# Design review: a nanobody against a SpoIIAA-like protein

The target was a SpoIIAA-like protein from Ekhidna, possibly one domain of a longer chain.

Target sequence: MPIDQTTYKGKKIITVSYEDFQSKELMIESAKRLADYILSQPEDHIRVFMDLNEALGSREFMAASKAARLRVYAEKTTTSAAIGVTGMKKVLLKGYNAISKSKGVVPFDTKEQALEYLISDGEE

Starting nanobody (VHH, 119 residues): QVQLQESGGGLVQSGGSLRLSCAASRNDVNFDRVGWYRQAPGNQRELVASITSDGSTYYVDSVKGRFTISRDIAENTVYLQMNSLNPEDTAVYYCKGLPRSGGRYYSYWGKGTQVTVSS

This is the structural model for those sequences.
């Protein structure tokens, strides 16, 4: 699971893709790894870009992701955007986003749109 | 300028209880979440518990069932009730507020209050 950092217009963004994470077990572990990575950052507000094109959705991955989100939200604020949200992934994302009053992970058609949202810190 | 002030620390015998309070210096600052952290000598500051504006709570495993975080919205104050204290709970306790207003994500730390649990 590639987790990397980039700078977009002067702001740090954590980037995540799910290349080579093509099993339910690996996807479940990916939720823990991302949460640990976010919590290791020094900043109080973390900007996350997710490329979900190769992500394997499952009920178990969603449960792991919800648990990880709660752990992260105990200490950090986050702004999160994703691409590759089509078909069944839209349904899964709606369920994920319903666990709090925050916007959760906001889907976009292009990476550029997602990055612009992230540097706006979630303001439209 | 916003400041957070902890109170309620002190010396207590093992098995005892303390109630910590975290109050904002200004009532017009709304925190999306408030967390209690602790730092023992020689250790990193660690999360203990947090509460969100909608009342959702989180506890680290070492304090579950012994500590309770709560919020009084009218008083703009967050509490940490600490029961069944043991010497391993000895630390400086800090509160941290994370407001979420106007796209500004600055956190504010209190100055800390000492909790000492004697054996």
């Amino acid at each position: 699971m590639p987790i990397d950092q980039t700078t977009y217009k002067g702001k740090k963004i954590i980037t995540v893709s799910y290349e080579d994470f093509q099993s339910k077990e690996l996807m479940i572990e990916s939720a823990k790894r991302l949460a640990d990575y976010i919590l290791s950052q020094p900043e109080d507000h973390i900007r996350v870009f997710m490329d979900l094109n190769e992500a394997l959705g499952s009920r178990e991955f969603m449960a792991a992701s919800k648990a990880a989100r709660l752990r992260v939200y105990a200490e950090k604020t986050t702004t999160s955007a994703a691409i590759g949200v089509t078909g069944m992934k839209k349904v899964l994302l709606k369920g994920y986003n319903a666990i709090s009053k925050s916007k959760g992970v906001v889907p976009f058609d292009t990476k550029e749109q997602a990055l612009e949202y992230l540097i706006s810190d979630g303001e439209e | 300028q916003v400041q957070l002030q902890e109170s309620g620390g002190g010396l207590v015998q093992s098995g005892g209880s303390l109630r910590l309070s975290c109050a904002a210096s200004r009532n017009d600052v709304n925190f999306d979440r408030v967390g209690w952290y602790r730092q023992a000598p020689g250790n990193q500051r660690e999360l203990v518990a947090s509460i969100t504006s909608d009342g959702s709570t989180y506890y680290v495993d070492s304090v579950k069932g012994r500590f309770t975080i709560s919020r009084d919205i009218a008083e703009n104050t967050v509490y940490l009730q600490m029961n069944s204290l043991n010497p391993e709970d000895t630390a400086v306790y800090y509160c941290k507020g994370l407001p979420r207003s106007g796209g500004r994500y600055y956190s504010y730390w209190g100055k800390g209050t000492q909790v000492t649990v004697s054996s």

The site on the target combined a helical stretch (L70, R71, Y73, A74, E75), strand residues (H45, T77, T79) and loops (D44, K76, S100, D121, G122, E123). Residues are numbered sequentially along each chain, without an antibody scheme.

All structures and effects on binding described here were computed, and none was measured in a laboratory. Each round applied changes to the best design so far, called the current lead, and was judged against it.

## The binder's three CDR loops

Round 1 made L98->R + Y105->T in CDR3. The starting design had no reliable placement on the target, so its residues had no assignable contacts. Predicted binding was reduced. The variant could not be placed either, which left the loss unexplained.

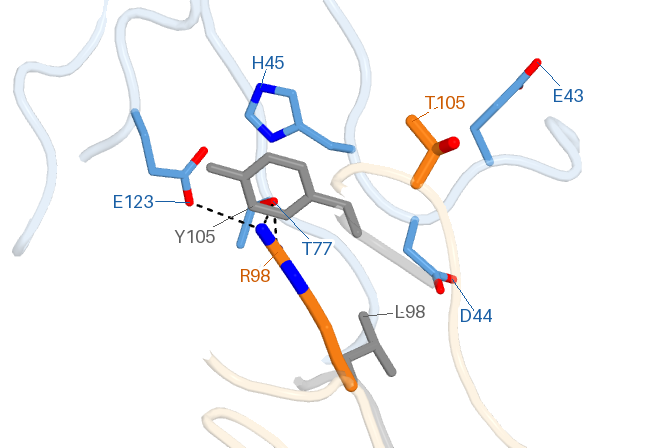
L98->R + Y105->T near target E43, D44, H45, T77 and E123, with the old binder laid onto the new pose (old side chains gray, new ones orange, target residues blue). Each close-up shows one of several predicted models, with close polar atoms joined by dashes; the text follows the consensus of the predictions, so the two can differ.

Round 2 made Y58->L + Y105->F, replacing a tyrosine in each of CDR2 and CDR3 with a nonpolar residue. The binder was expected to hold the target more loosely than the current lead did. Both hydroxyls were gone, but the pose was too uncertain to show whether that mattered.

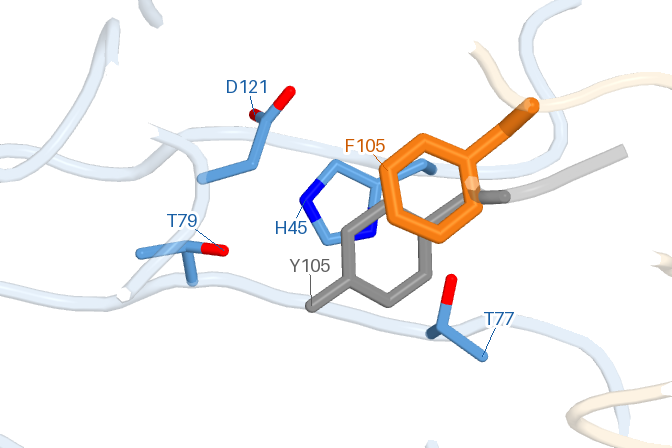
Y105->F with target H45, T77, T79 and D121.

Round 3 made R33->G + Y105->K, removing a positive charge from CDR1 and adding one to CDR3. Calculations indicated that the pair disfavored complex formation. No dependable contacts emerged to explain why.

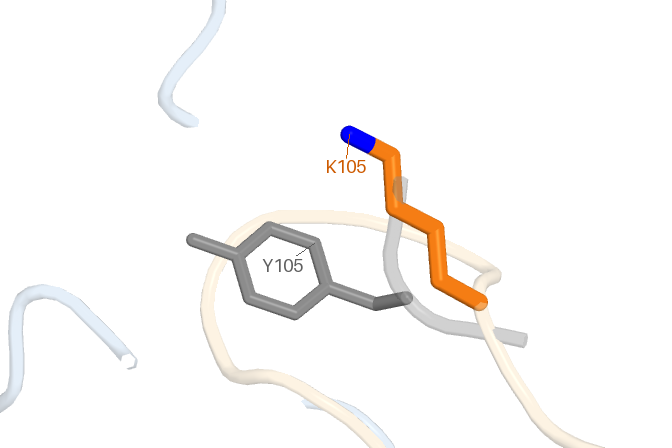
Y105->K, with the old binder laid onto the new pose and no target residue near enough to draw.

Round 4 made D32->L + R33->K, trading an acid for a hydrophobe in CDR1 while keeping the adjacent positive charge. The modelled interaction was weaker than that of the current lead. The placement was again unresolved, and the starting design remained the lead.

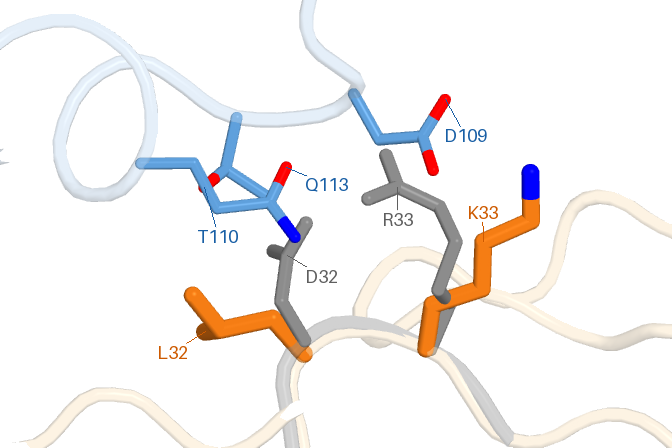
D32->L + R33->K near target D109, T110 and Q113, with the old binder laid onto the new pose.

Round 5 made T52->L in CDR2 + P99->Y in CDR3, where neither old residue had a known partner. Predicted binding improved greatly, and this variant became the current lead. It had a defined pose, in which L52 grazed target Y73 and A74 while Y99 found no consistent partner. Leucine may have suited that nonpolar patch, or losing proline may have let CDR3 rearrange; the two effects were not separated.

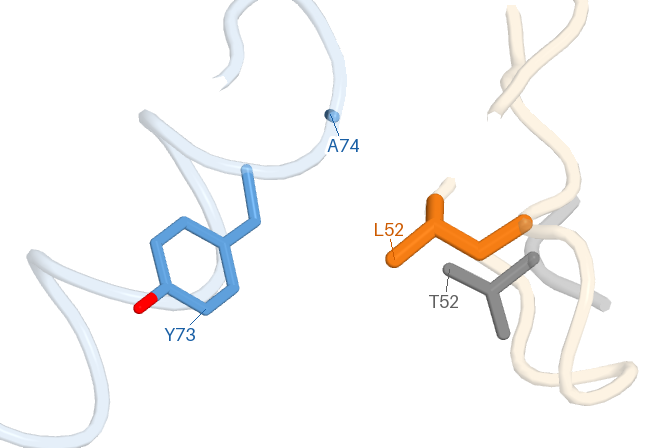
T52->L beside target Y73 and A74.

## The end of the target helix and the D44 region

Round 6 made N30->I + R33->N in CDR1. N30 had no lasting contact, whereas R33 hydrogen-bonded to the backbone of target Y73 and K76 and rested against T77. The binder was predicted to hold on about as tightly as the current lead, which was retained.

I30 stayed unengaged, and N33 kept only the Y73 bond. Binder D32, L52 and L98 gained packing against target T77, Y73 and K76, respectively, perhaps offsetting what the longer arginine had supplied.

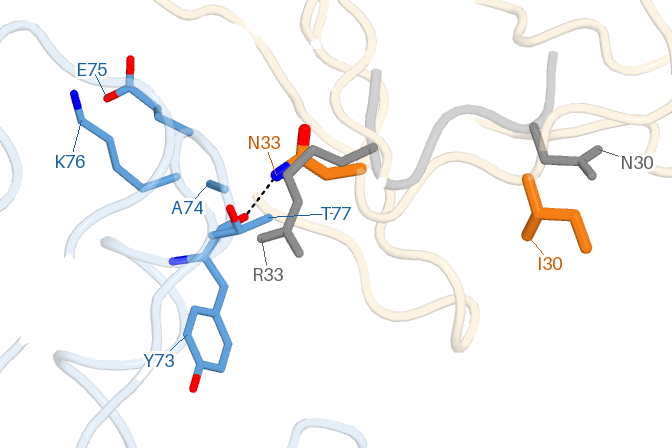
N30->I + R33->N with target Y73 through T77.

Round 7 made K96->R + Y105->N in CDR3. K96 formed a salt bridge with target D44, and Y105 lay against target H45 and T77. By calculation, the pair strongly disfavored complex formation. The binder no longer had a trustworthy pose. Since arginine preserved the charge, its different shape or the missing aromatic ring was the likelier cause.

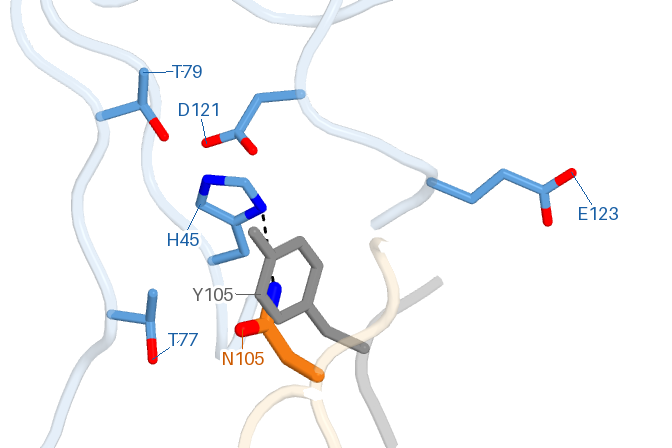
Y105->N with target H45, T77, T79, D121 and E123.

Round 8 made V29->I + R33->F in CDR1. V29 had no regular partner, while R33 bonded to the target backbone at Y73 and K76. The computed interaction was far weaker than that of the current lead, and the placement became uncertain. A phenylalanine side chain cannot donate hydrogen bonds to backbone carbonyls, a plausible cause, although I29 may have contributed.

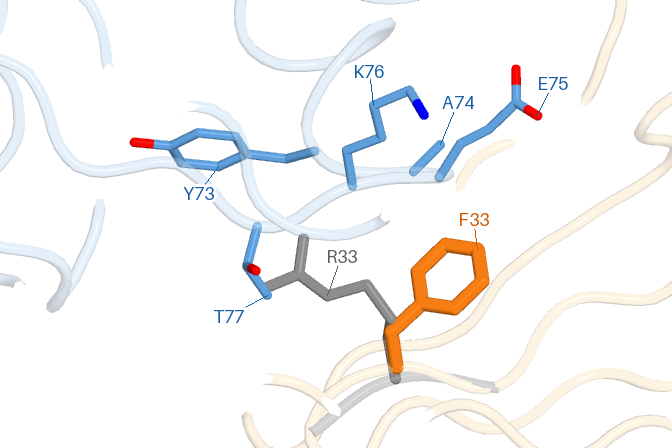
R33->F near target Y73 through T77, with the variant laid onto the earlier pose.

Round 9 made K96->P + Y105->Q, replacing the lysine paired with target D44 and the ring on H45 and T77. Predicted binding fell sharply, and no reliable pose remained. Proline removed the charge and may have distorted the base of CDR3, while glutamine lacked the broad packing face of tyrosine.

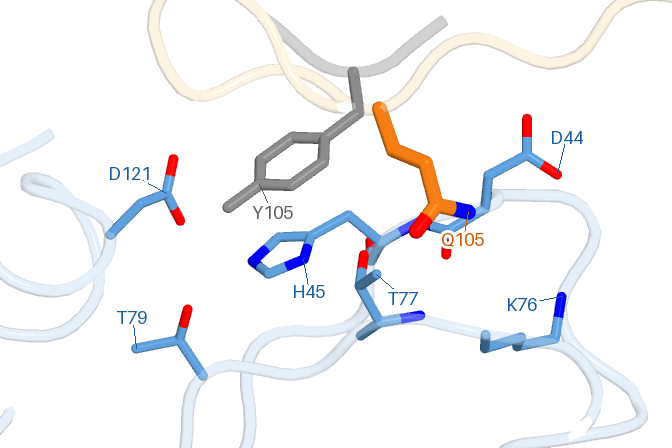
Y105->Q near target D44, H45, T77 and D121, with the variant laid onto the earlier pose.

## CDR3 and the target's acidic tail

Round 10 made R100->H + G103->K. R100 only brushed target D121, as G103 did E124. The binder was expected to hold on more loosely than the current lead.

H100 had no persistent contact, while K103 lay along target S120, G122 and E123. Binder L98 and Y105 gained packing with target K76 and D121, respectively, but binder Y58 lost target L70. The added contacts apparently did not repay the loss at the helix or the removal of arginine near an acid.

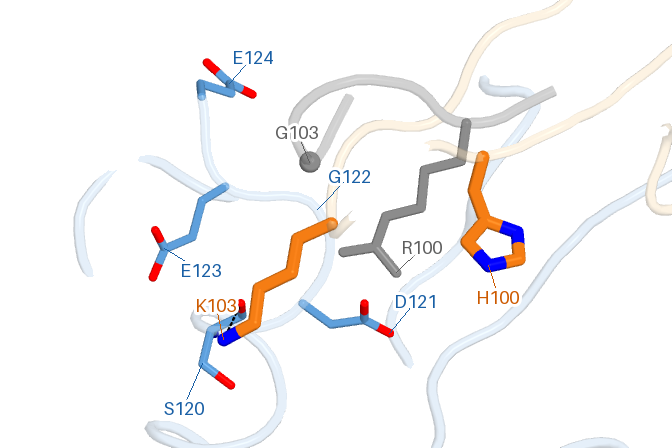
R100->H + G103->K with target S120 through E124.

Round 11 made L98->I + S107->H. Both old residues met target D44, L98 by packing and S107 by a hydrogen bond. Calculations indicated that the changes heavily disfavored complex formation.

The binder shifted. I98 now leaned on target T77, and H107 touched D44 and T77 but hydrogen-bonded to T77. Binder L47, K96 and Y105 picked up contacts with target A74, the E75 backbone and E123, respectively, while framework Y37 lost its hydrogen bond to E75. Histidine's bulk or isoleucine's branching may have displaced well-aligned bonds to the target's acids.

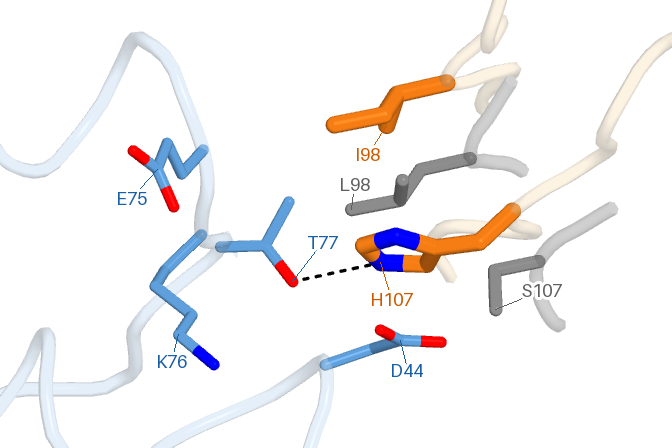
L98->I + S107->H with target D44, E75, K76 and T77.

## The helix face and its flanks

Round 12 made D32->L + R33->N. D32 made only glancing contact with target T77, and R33 reached T77 and the backbone of Y73 and K76. The predicted interaction was stronger than that of the current lead, and both changes were carried forward.

L32 settled against T77, and N33 kept the Y73 backbone bond. Binder L52 now packed against target L70 and Y73, and K96 added a bond to the target's E75 backbone. R33->N had also featured in the neutral round 6, which suggested that leucine helped, perhaps by covering the T77 methyl group. Yet D32->L had been part of a losing pair in round 4, so any benefit probably depended on context.

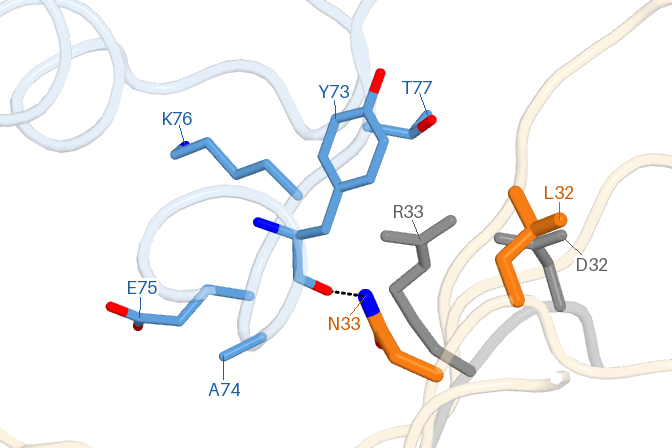
D32->L + R33->N with target Y73 through T77.

Round 13 made N33->F + S56->G. N33 bonded to the target's Y73 backbone, and S56 in CDR2 skimmed target L70. Modelled binding was greatly reduced, and the pose became unreliable. As in round 8, a bulky ring had replaced a hydrogen-bond donor, though glycine could also have loosened CDR2.

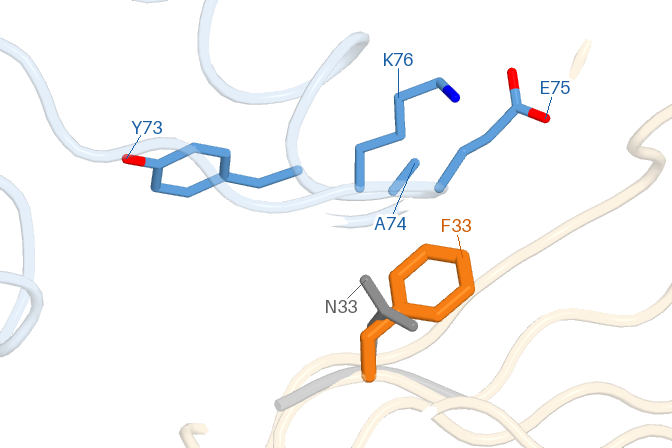
N33->F near target Y73 through K76, with the variant laid onto the earlier pose.

Round 14 made S50->Y + R100->Q. S50 in CDR2 sat against target A74 and bonded to its backbone, while R100 in this lead formed a salt bridge with target D121. The binder was predicted to hold on far more loosely than the current lead. It could not be placed with confidence. Tyrosine may have crowded the helix, and neutral glutamine could not sustain the salt bridge.

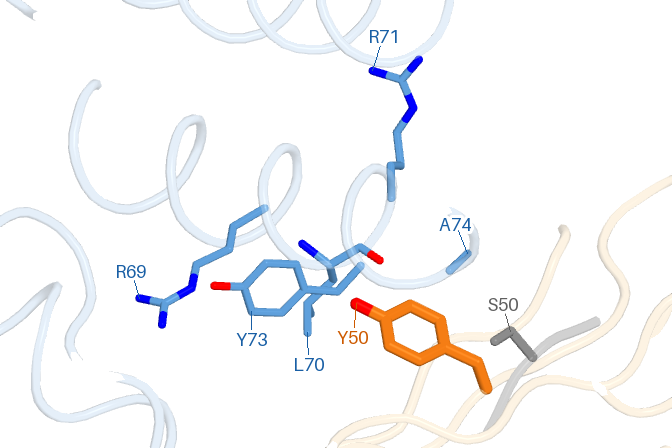
S50->Y with target R69, L70, R71, Y73 and A74.

Round 15 made L98->V + Y105->H. L98 nestled among target D44, K76 and T77, while Y105 covered H45, T77, D121 and G122 and hydrogen-bonded to D121. In the calculations, the pair strongly disfavored complex formation.

V98 scarcely reached target E75 and T77, and H105 packed and hydrogen-bonded only with H45. Binder R100 exchanged its D121 salt bridge for a bond to that residue's backbone. The smaller side chains probably left this region underfilled.

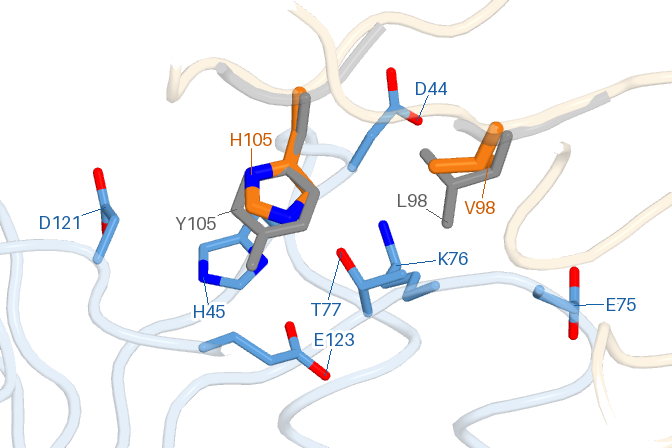
L98->V + Y105->H with target D44, H45, E75, K76, T77 and D121.

## The interface as a whole

The best design came from round 12 and carried D32->L + R33->N + T52->L + P99->Y. It had a confidently modelled interface and was predicted to bind far better than the starting nanobody.

Final sequence: QVQLQESGGGLVQSGGSLRLSCAASRNDVNFLNVGWYRQAPGNQRELVASILSDGSTYYVDSVKGRFTISRDIAENTVYLQMNSLNPEDTAVYYCKGLYRSGGRYYSYWGKGTQVTVSS

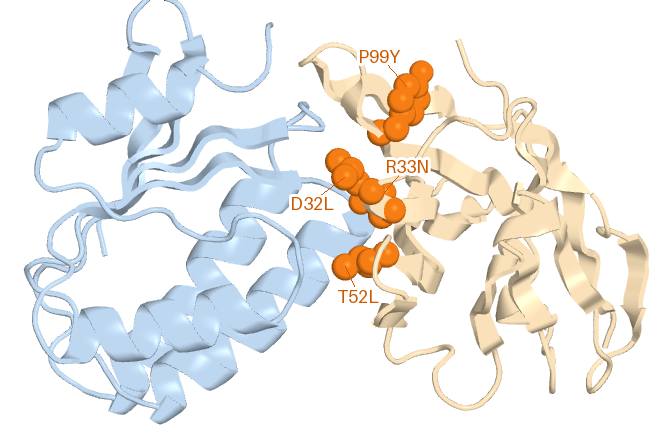
The final complex, with the target pale blue, the binder pale orange and side chains that differ from the start as orange spheres.

Along the target helix, the predictions favored nonpolar cover from binder L52 and Y58 over L70, R71, Y73 and A74, with L32 on nearby T77. Compact hydrogen-bond donors, N33 and S50, met the target backbone, while framework Y37 and L47 engaged target E75.

In CDR3, they favored positive side chains at K96, R100 and R104, opposite target D44, D121 and E123, and a small hydroxyl at S107 for D44. Leucine at 98 and tyrosine at 105 supplied the packing around target T77.

The predictions argued against aromatic rings at binder positions 33 and 50, and against replacing K96, L98, R100, Y105 or S107. Every change was tested in a pair, so each of these single-position preferences remained an inference.